# A nanobody against a NifU family protein, substitution by substitution

The starting design was a nanobody that laid CDR2 and CDR3 across a largely helical face of its target, a NifU family protein. All structures and outcomes here were computed, and none rests on a binding measurement.

Target sequence: MSMNEKISKVLSEKVNPVLASHFGGIKLTKFENGIAYVKMTGECSTCPSAQFIIEDVVKGIVMQEVPEVKDIVLDMSVDEELLDMARKILNKEKR

Starting nanobody: QVKLEESGGGLVQAGGSLRLSCAASERIENILSMAWFRQAPGAEREFVAVIWWDVGLTYYADSVKGRFTISRDNAKVTVYLQMNNLKREDTAVYFCAVRLEPASSFASETYRYWGQGTQVTVSS

Predicted complex (target, then binder):
């Protein structure tokens, strides 16, 4: 089982059930140099006020279960492409 | 200084139940999570359960999942551990601990405040 598969399995089986009631899920975007890059999915993908809690859940569980993971980077950012599209729509309406 | 005080430990027969409590001596700002750890004689301190304070999410070590339940009372700054179907291997000193910021796993060194511990002894 690849490292990506191992981490993704822990996210789906152990992390996501914990997050599901309040935040939705999380997915692995890449694993590189011992660092797992993860991004929120679903309805809570833009919940910056909960970042500390989500980060602690994910780091706690993943690094406990997969010791090869040295750190986790949680991406809570809004999709900049979507924001640009929304700005273009609003500008056309003003014109 | 913040102090944590565990209570509710004792001697119980296998298959029995105990409920531990852990209360803070004063208000603690910005609690991220509270957790229970345990240490058996000659063993390292091990993670048992955690509750993420504001949201009430919980996670358990595999060895206690389905038997132990962590809960909290935010107003009293108190965490509880309901231990059911106790086994001899649950015999240990149980500690509560507080974490204020995200850290790498549930390693004991990442917890800021600790109680003194309460003994749980499970007899046959």
């Amino acid at each position: 089982m690849s490292m990506n598969e191992k981490i993704s399995k822990v996210l789906s089986e152990k992390v996501n059930p914990v997050l599901a009631s309040h935040f939705g899920g999380i997915k692995l975007t890449k694993f590189e140099n011992g660092i797992a890059y993860v991004k929120m999915t679903g309805e809570c993908s833009t919940c910056p006020s909960a970042q500390f809690i989500i980060e602690d859940v994910v780091k706690g569980i993943v690094m406990q279960e997969v010791p090869e993971v040295k750190d986790i980077v949680l991406d809570m950012s809004v999709d900049e492409e979507l924001l640009d599209m929304a700005r273009k729509i609003l500008n056309k309406e003003k014109r | 200084q913040v102090k944590l005080e565990e209570s509710g430990g004792g001697l119980v027969q296998a298959g029995g139940s105990l409920r531990l409590s852990c209360a803070a001596s004063e208000r603690i700002e910005n609690i991220l999570s509270m957790a229970w750890f345990r240490q058996a004689p000659g063993a390292e301190r091990e993670f048992v359960a955690v509750i993420w304070w504001d949201v009430g999410l919980t996670y358990y070590a595999d060895s206690v999942k389905g038997r132990f339940t962590i809960s909290r009372d935010n107003a009293k700054v108190t965490v509880y551990l309901q231990m059911n179907n106790l086994k001899r291997e649950d015999t240990a000193v149980y500690f509560c601990a507080v974490r204020l910021e995200p850290a790498s796993s549930f390693a004991s060194e990442t917890y800021r405040y600790w109680g003194q511990g309460t003994q749980v002894t499970v007899s046959s």

Numbering is sequential along each chain rather than by an antibody scheme. Substitutions always concern the binder.

The binder's Trp52, Arg99 and Ala103 converged on target Asp56, with Leu32 and Pro102 packed alongside. On one flank, CDR2 covered target Val18, His22 and Phe23. On the other, CDR3 lay along target Gly60, Ile61, Met63 and Gln64. Framework Asp62 formed a salt bridge with target Lys14.

## Ser33 to Glu, Leu57 to Met, Tyr59 to Ser, Phe106 to Trp

Ser33 grazed target Asp56, and Leu57 packed on target Val18, His22 and Phe23. Tyr59 and Phe106 shared target Ile61. The mutant ranked far worse than the start and had no reliable pose. Glutamate near an aspartate may have been repelled, but no substitution could be blamed individually.

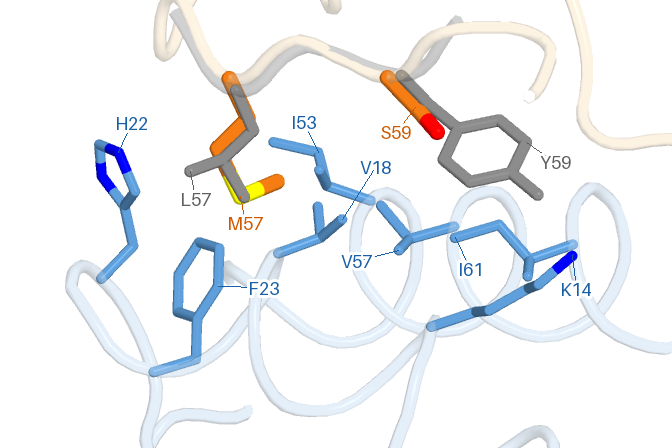
Leu57 to Met and Tyr59 to Ser near target Val18, His22 and Ile61, with old side chains gray, new ones orange and target residues blue. Only one of the repeated predictions is pictured each time, with dashes for its possible hydrogen bonds; only those that persist from model to model count as bonds in the text.

## Leu57 to Thr, Leu100 to Tyr, Pro102 to His, Ala103 to Glu

Besides Leu57, this set replaced Leu100, which brushed target Phe52, Pro102, which packed on target Phe52, Glu55 and Asp56, and Ala103, whose backbone hydrogen-bonded to that aspartate. It underperformed badly in silico. No dependable complex emerged, perhaps because it shrank a hydrophobic contact while adding acid to an acidic neighborhood.

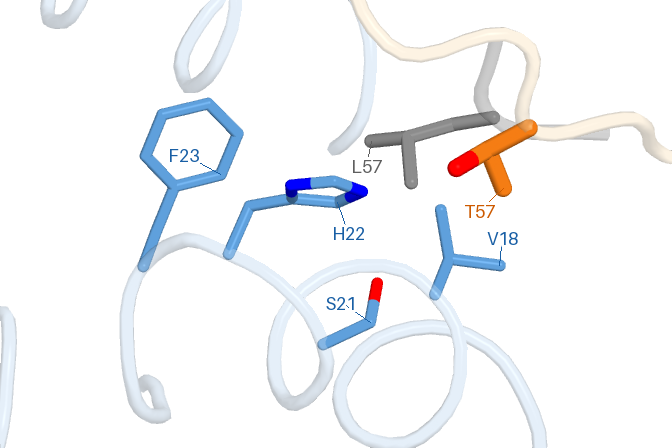
Leu57 to Thr beside target Val18, His22 and Phe23.

## Phe106 to Tyr

Phe106, in CDR3, rested on target Gly60, Ile61 and Gln64. Adding a hydroxyl made the design rank worse. Tyrosine kept no steady contact, and although framework Phe47 reached target Gln64, Pro102 and Ala103 let go of target Asp56 and Ser104 left target Met63. The ring's seat probably could not accommodate a polar tip.

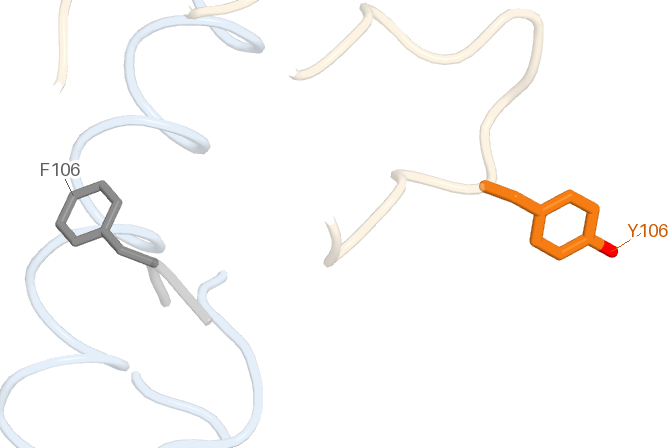
Phe106 to Tyr, with the old binder laid onto the new pose.

## Leu32 to Lys, Leu57 to Phe, Glu101 to Gln, Ser105 to Thr

Leu32, in CDR1, packed on target Phe52, Ile53 and Asp56, while Leu57 covered the patch around target His22. Glu101 skimmed target Phe52 and Asp56, and Ser105 touched target Met63. This mutant ranked far worse and could not be placed reliably. Putting lysine against hydrophobic side chains was one plausible cost.

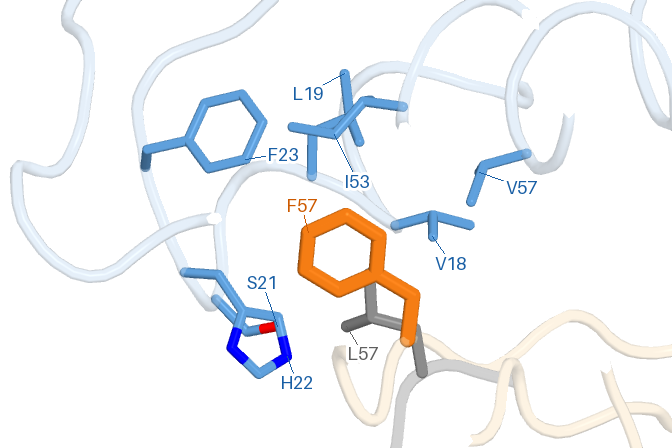
Leu57 to Phe near target Val18, Leu19, His22 and Phe23.

## Leu32 to Ile, Leu57 to Val, Ala103 to Ser

Here both packing leucines became beta-branched, and Ala103, bonded to target Asp56, gained a hydroxyl. The result underperformed the start in silico. Ser103 kept the backbone hydrogen bond, but Ile32 only grazed the target, Val57 missed target Phe23, and Val55 lost its hydrogen bond to target His22. Branching nearer the backbone may have sacrificed useful reach.

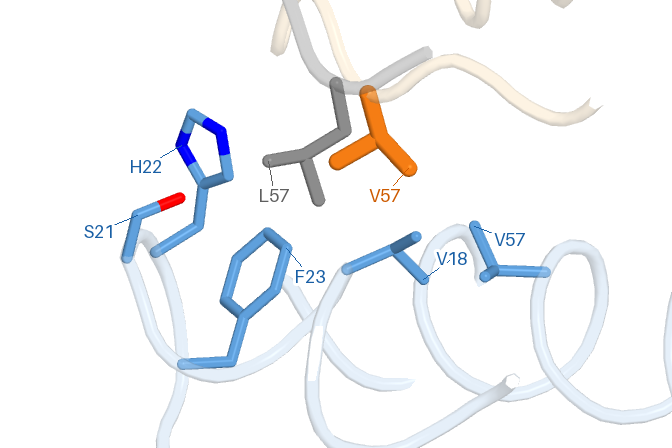
Leu57 to Val near target Val18, His22 and Phe23.

## Tyr59 to Leu, Leu100 to Tyr, Pro102 to Ala, Ala103 to Leu

Tyr59 packed on target Ile61 and hydrogen-bonded to target Glu65, while the CDR3 residues lay around target Phe52 and Asp56. Replacing them together ranked far worse. Without a credible pose, the cause remained unresolved.

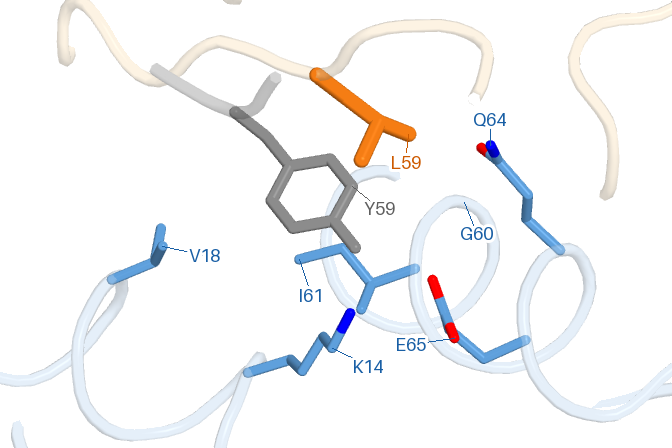
Tyr59 to Leu near target Val18, Ile61 and Glu65.

## Ser33 to Thr, Arg99 to Ser, Pro102 to Ala, Ser104 to Tyr

Arg99 formed a salt bridge with target Asp56, which Ser33 and Pro102 also touched, and Ser104 lay on target Met63. The mutant ranked worse. Tyr104 added target Lys59 and Ser105 hydrogen-bonded to target Asp56, but Thr33 and Ser99 made no steady contact, Ala102 hardly any, and Leu32 lost packing. The gains apparently could not replace the central charge pair and its surroundings.

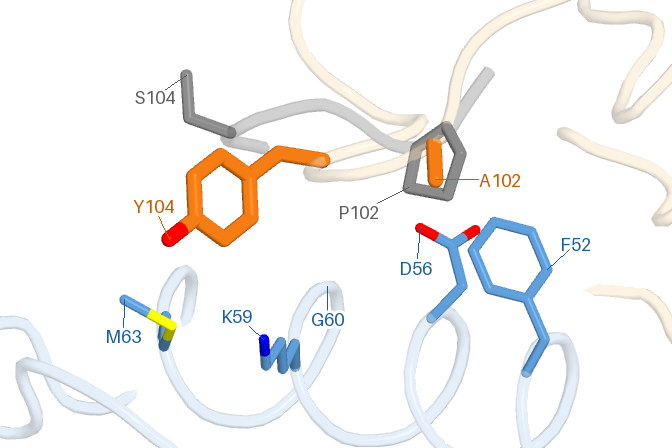
Ser104 to Tyr and Pro102 to Ala near target Asp56, Lys59 and Met63, with the old binder laid onto the new pose.

## Leu57 to Tyr, Glu101 to Asp, Pro102 to Lys

Leu57 sat by target His22, Pro102 lay over target Phe52, Glu55 and Asp56, and Glu101 was marginal. In silico, this combination underperformed. Tyr57 extended its packing to target Leu19 and Val57, but Lys102 retained only target Phe52 and formed no salt bridge. The backbone hydrogen bonds of Val55 and Ala103 also disappeared, suggesting that both loops sat less well.

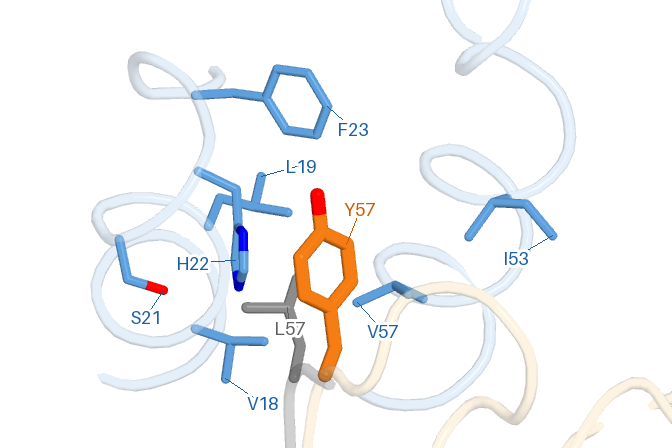
Leu57 to Tyr among target Val18, Leu19, His22, Phe23 and Val57.

## Trp52 to Tyr, Pro102 to Lys, Ser105 to Asn, Phe106 to Gln

Trp52 packed on target Ile53, Asp56 and Val57 and hydrogen-bonded to the aspartate. The other residues lined the same helix from target Phe52 to Gln64. The mutant ranked far worse, with no trustworthy pose, plausibly because so much nonpolar surface went at once.

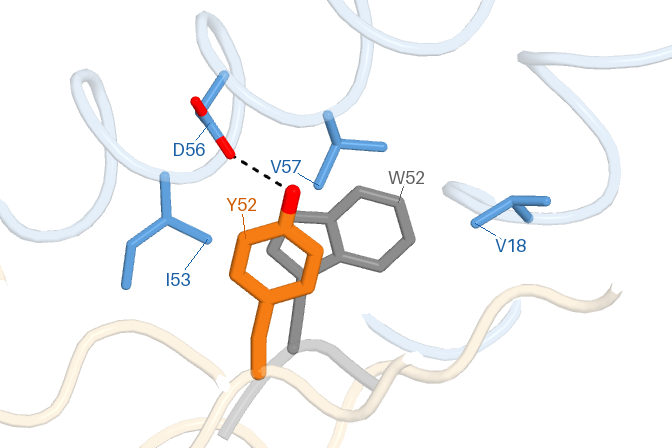
Trp52 to Tyr beside target Ile53, Asp56 and Val57.

## Tyr59 to Ile

On its own, Tyr59, which contacted target Ile61 and Glu65, became aliphatic. The design ranked worse. Isoleucine packed on target Val18 and Ile61 but could not hydrogen-bond to the glutamate. Asp62 also lost its salt bridge to target Lys14, and Phe106 left target Gln64, so the tyrosine may have helped position this whole edge.

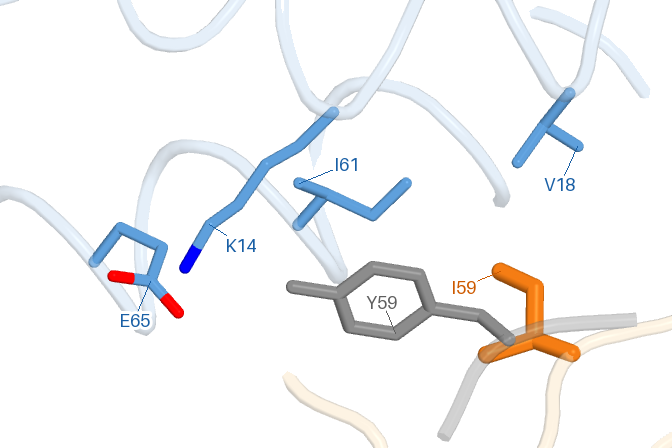
Tyr59 to Ile near target Lys14, Val18, Ile61 and Glu65.

## Ser33 to Ala

Ser33 made only glancing contact with target Asp56. Removing its hydroxyl produced a mutant that underperformed the start in silico. Alanine had no steady contact and nothing else changed, leaving the result largely unexplained.

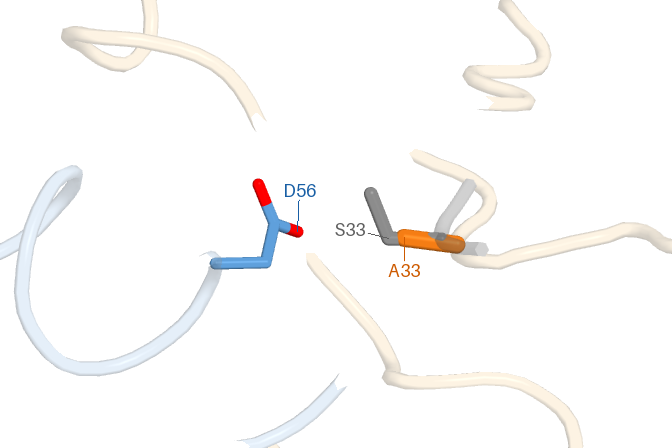
Ser33 to Ala near target Asp56.

## Ser33 to Ala, Val55 to Gly, Pro102 to Val, Ser105 to Gly

Val55 packed on target His22 and Ile53, its backbone hydrogen-bonded to the histidine. Ser33 and Pro102 bordered target Asp56, and Ser105 touched target Met63. The mutant ranked about level with the start, which remained the best design so far. Gly55 lost contact, and Ala33 and Gly105 merely grazed the target. Val102 kept proline's partners and added target Lys59, possibly offsetting those losses.

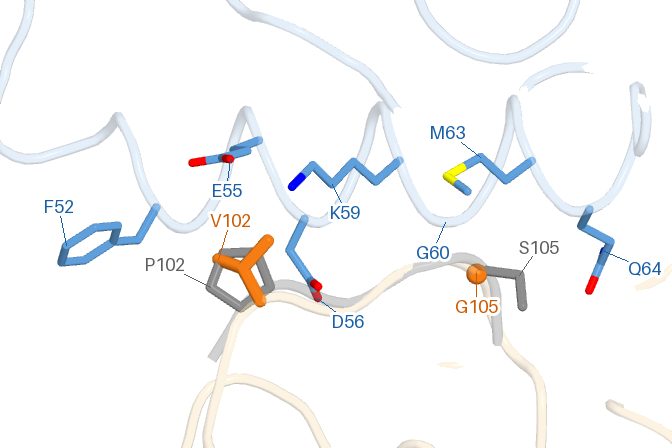
Pro102 to Val and Ser105 to Gly near target Phe52, Asp56, Lys59 and Met63.

## Phe106 to Thr

A small polar side chain replaced the ring lying on target Gly60, Ile61 and Gln64. This ranked worse. Threonine made no steady contact, and Pro102, Ala103 and Ser104 lost the same interactions as with tyrosine. Phenylalanine seemed to anchor the preceding loop, probably by lying flat over the surface that glycine leaves open.

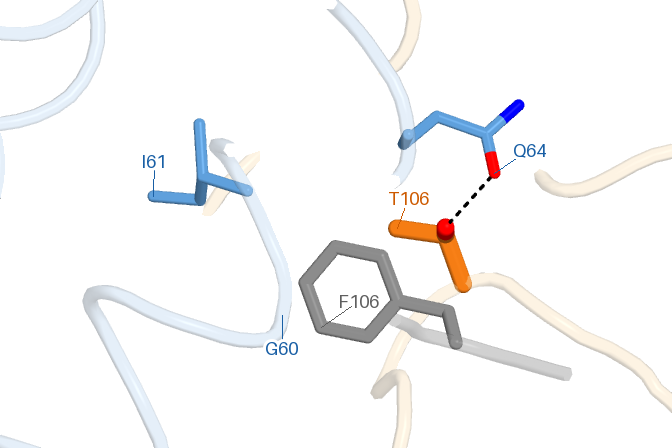
Phe106 to Thr near target Gly60, Ile61 and Gln64.

## Asp54 to Thr, Tyr59 to Glu, Arg99 to His, Ser105 to Arg

Asp54 brushed target Ile53, while Tyr59, Arg99 and Ser105 engaged target Glu65, Asp56 and Met63, respectively. The mutant underperformed by a wide margin in silico and had no convincing pose. Glu59 might have repelled target Glu65, and mostly neutral histidine would be a poor replacement in a salt bridge.

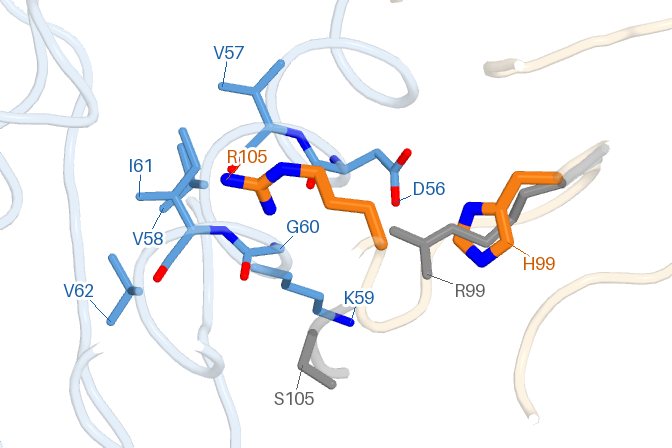
Ser105 to Arg and Arg99 to His near target Asp56, Lys59 and Gly60, with the mutant laid onto the earlier design's pose.

## Tyr59 to His, Pro102 to Ile, Phe106 to Leu

Tyr59 and Phe106 flanked target Ile61, and Pro102 covered target Phe52, Glu55 and Asp56. The mutant ranked far worse. His59 kept only target Ile61, Ile102 only target Phe52, and Leu106 nothing steady, while Ala103 lost its hydrogen bond. Hydrophobicity without the right shape seemed insufficient for CDR3.

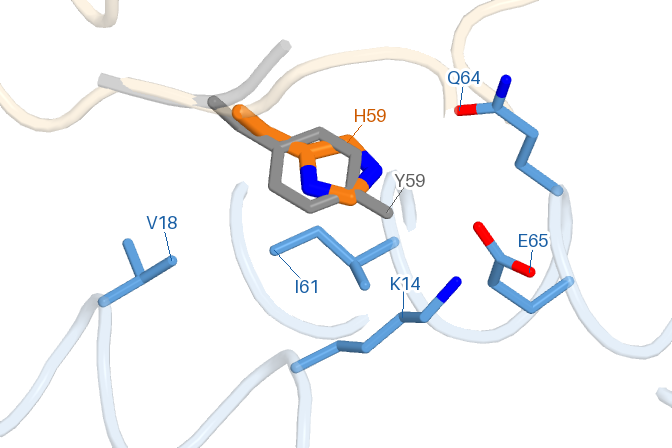
Tyr59 to His near target Val18, Ile61 and Glu65.

## Asp54 to Arg, Val55 to Leu, Ser108 to Glu

In CDR2, Asp54 scarcely reached target Ile53, and Val55 contacted target His22 and Ile53. Ser108 had no steady partner. This mutant outperformed the start in silico and became the best design so far.

Arg54 packed on target Ile53 and hydrogen-bonded to the backbone of target Ser49. Leu55 lacked valine's backbone hydrogen bond but took over target Phe23 from Leu57, and Tyr59 gained target Val18. Glu108 made no steady contact. The longer CDR2 side chains probably filled this edge better, though their contributions were not separated.

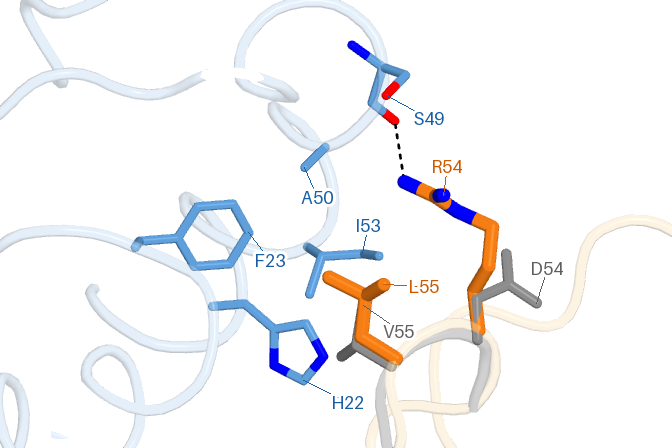
Val55 to Leu and Asp54 to Arg near target His22, Phe23, Ser49 and Ile53.

## Ile31 to Leu, Ala107 to His, Glu109 to Ser, Tyr111 to Phe

None of these CDR1 and CDR3 residues steadily touched the target. The mutant ranked better than the best design so far, and all its substitutions were carried forward. Only His107 reached the target, grazing Gln64, while Tyr59 lost its hydrogen bond to target Glu65 and Phe106 its packing on target Gln64. The contacts did not explain the gain, which may have come from loop conformation.

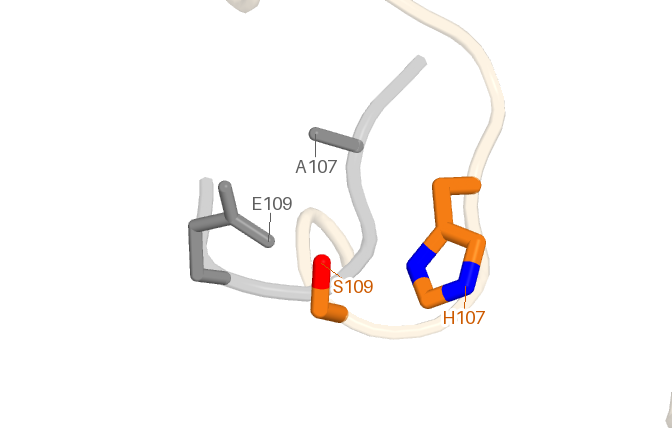
Ala107 to His and Glu109 to Ser, with no target residue close enough to be drawn.

## Ser33 to Ala

Ser33 still only brushed target Asp56, now in a binder carrying both retained sets of substitutions. Here the alanine mutant outperformed the best design so far in silico and was kept. Again it made no steady contact. The contacts offered no reason for the reversal, so the effect presumably depended on the surrounding sequence.

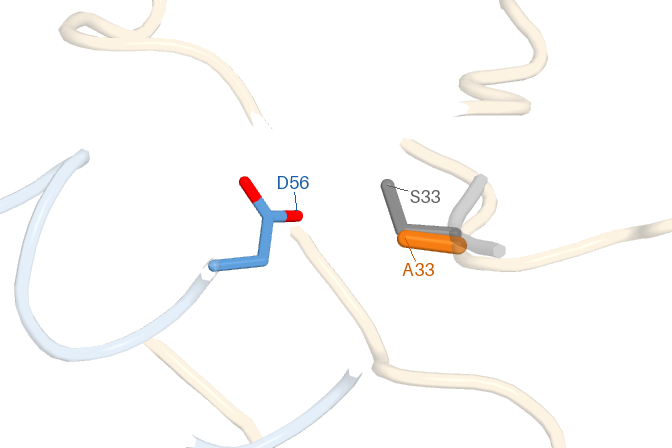
Ser33 to Ala beside target Asp56.

## The final design

That last mutant was the best overall and ranked far better than the start, with a confidently predicted interface. It carried Leu31, Ala33, Arg54, Leu55, His107, Glu108, Ser109 and Phe111.

Final nanobody: QVKLEESGGGLVQAGGSLRLSCAASERIENLLAMAWFRQAPGAEREFVAVIWWRLGLTYYADSVKGRFTISRDNAKVTVYLQMNNLKREDTAVYFCAVRLEPASSFHESTFRYWGQGTQVTVSS

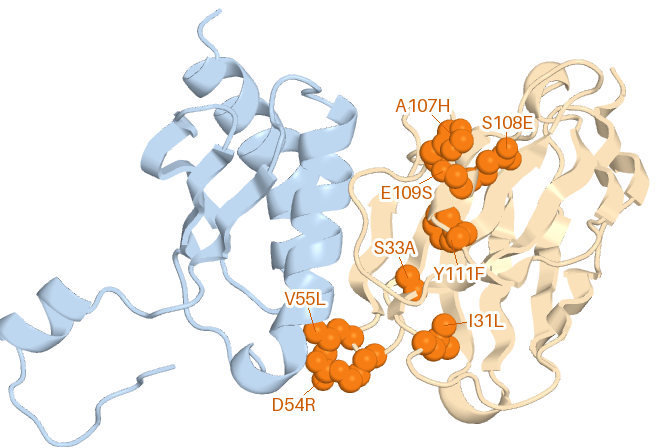
The final complex, with the target pale blue, the binder pale orange and side chains that differ from the start as orange spheres.

## What this target wants from a binder

The predictions favored surrounding target Asp56 with a salt bridge from Arg99 and hydrogen bonds from Trp52 and the Ala103 backbone. Beside these, they favored Leu32 on target Phe52 and Ile53 and a compact nonpolar residue at binder position 102, either proline or possibly valine. These positions changed only in combinations, so their individual importance remained an inference.

Single substitutions gave firmer support to Phe106 over target Gly60, Ile61 and Gln64, and to Tyr59 on target Ile61, although the tyrosine's hydrogen bond to target Glu65 appeared dispensable. In CDR2, the predictions favored leucines at 55 and 57 across target Val18, His22 and Phe23, together with a long hydrogen-bond donor, Arg54, reaching target Ser49. Binder Asp62 stayed paired with target Lys14.

The changes to avoid, on these predictions, were replacing Phe106, even with tyrosine, shortening Tyr59 and, less certainly, removing Arg99's charge or placing acids beside target Asp56 and Glu65. Extra local packing did not compensate when established contacts were lost, and peripheral positions such as binder residue 33 had to be judged in their current sequence context.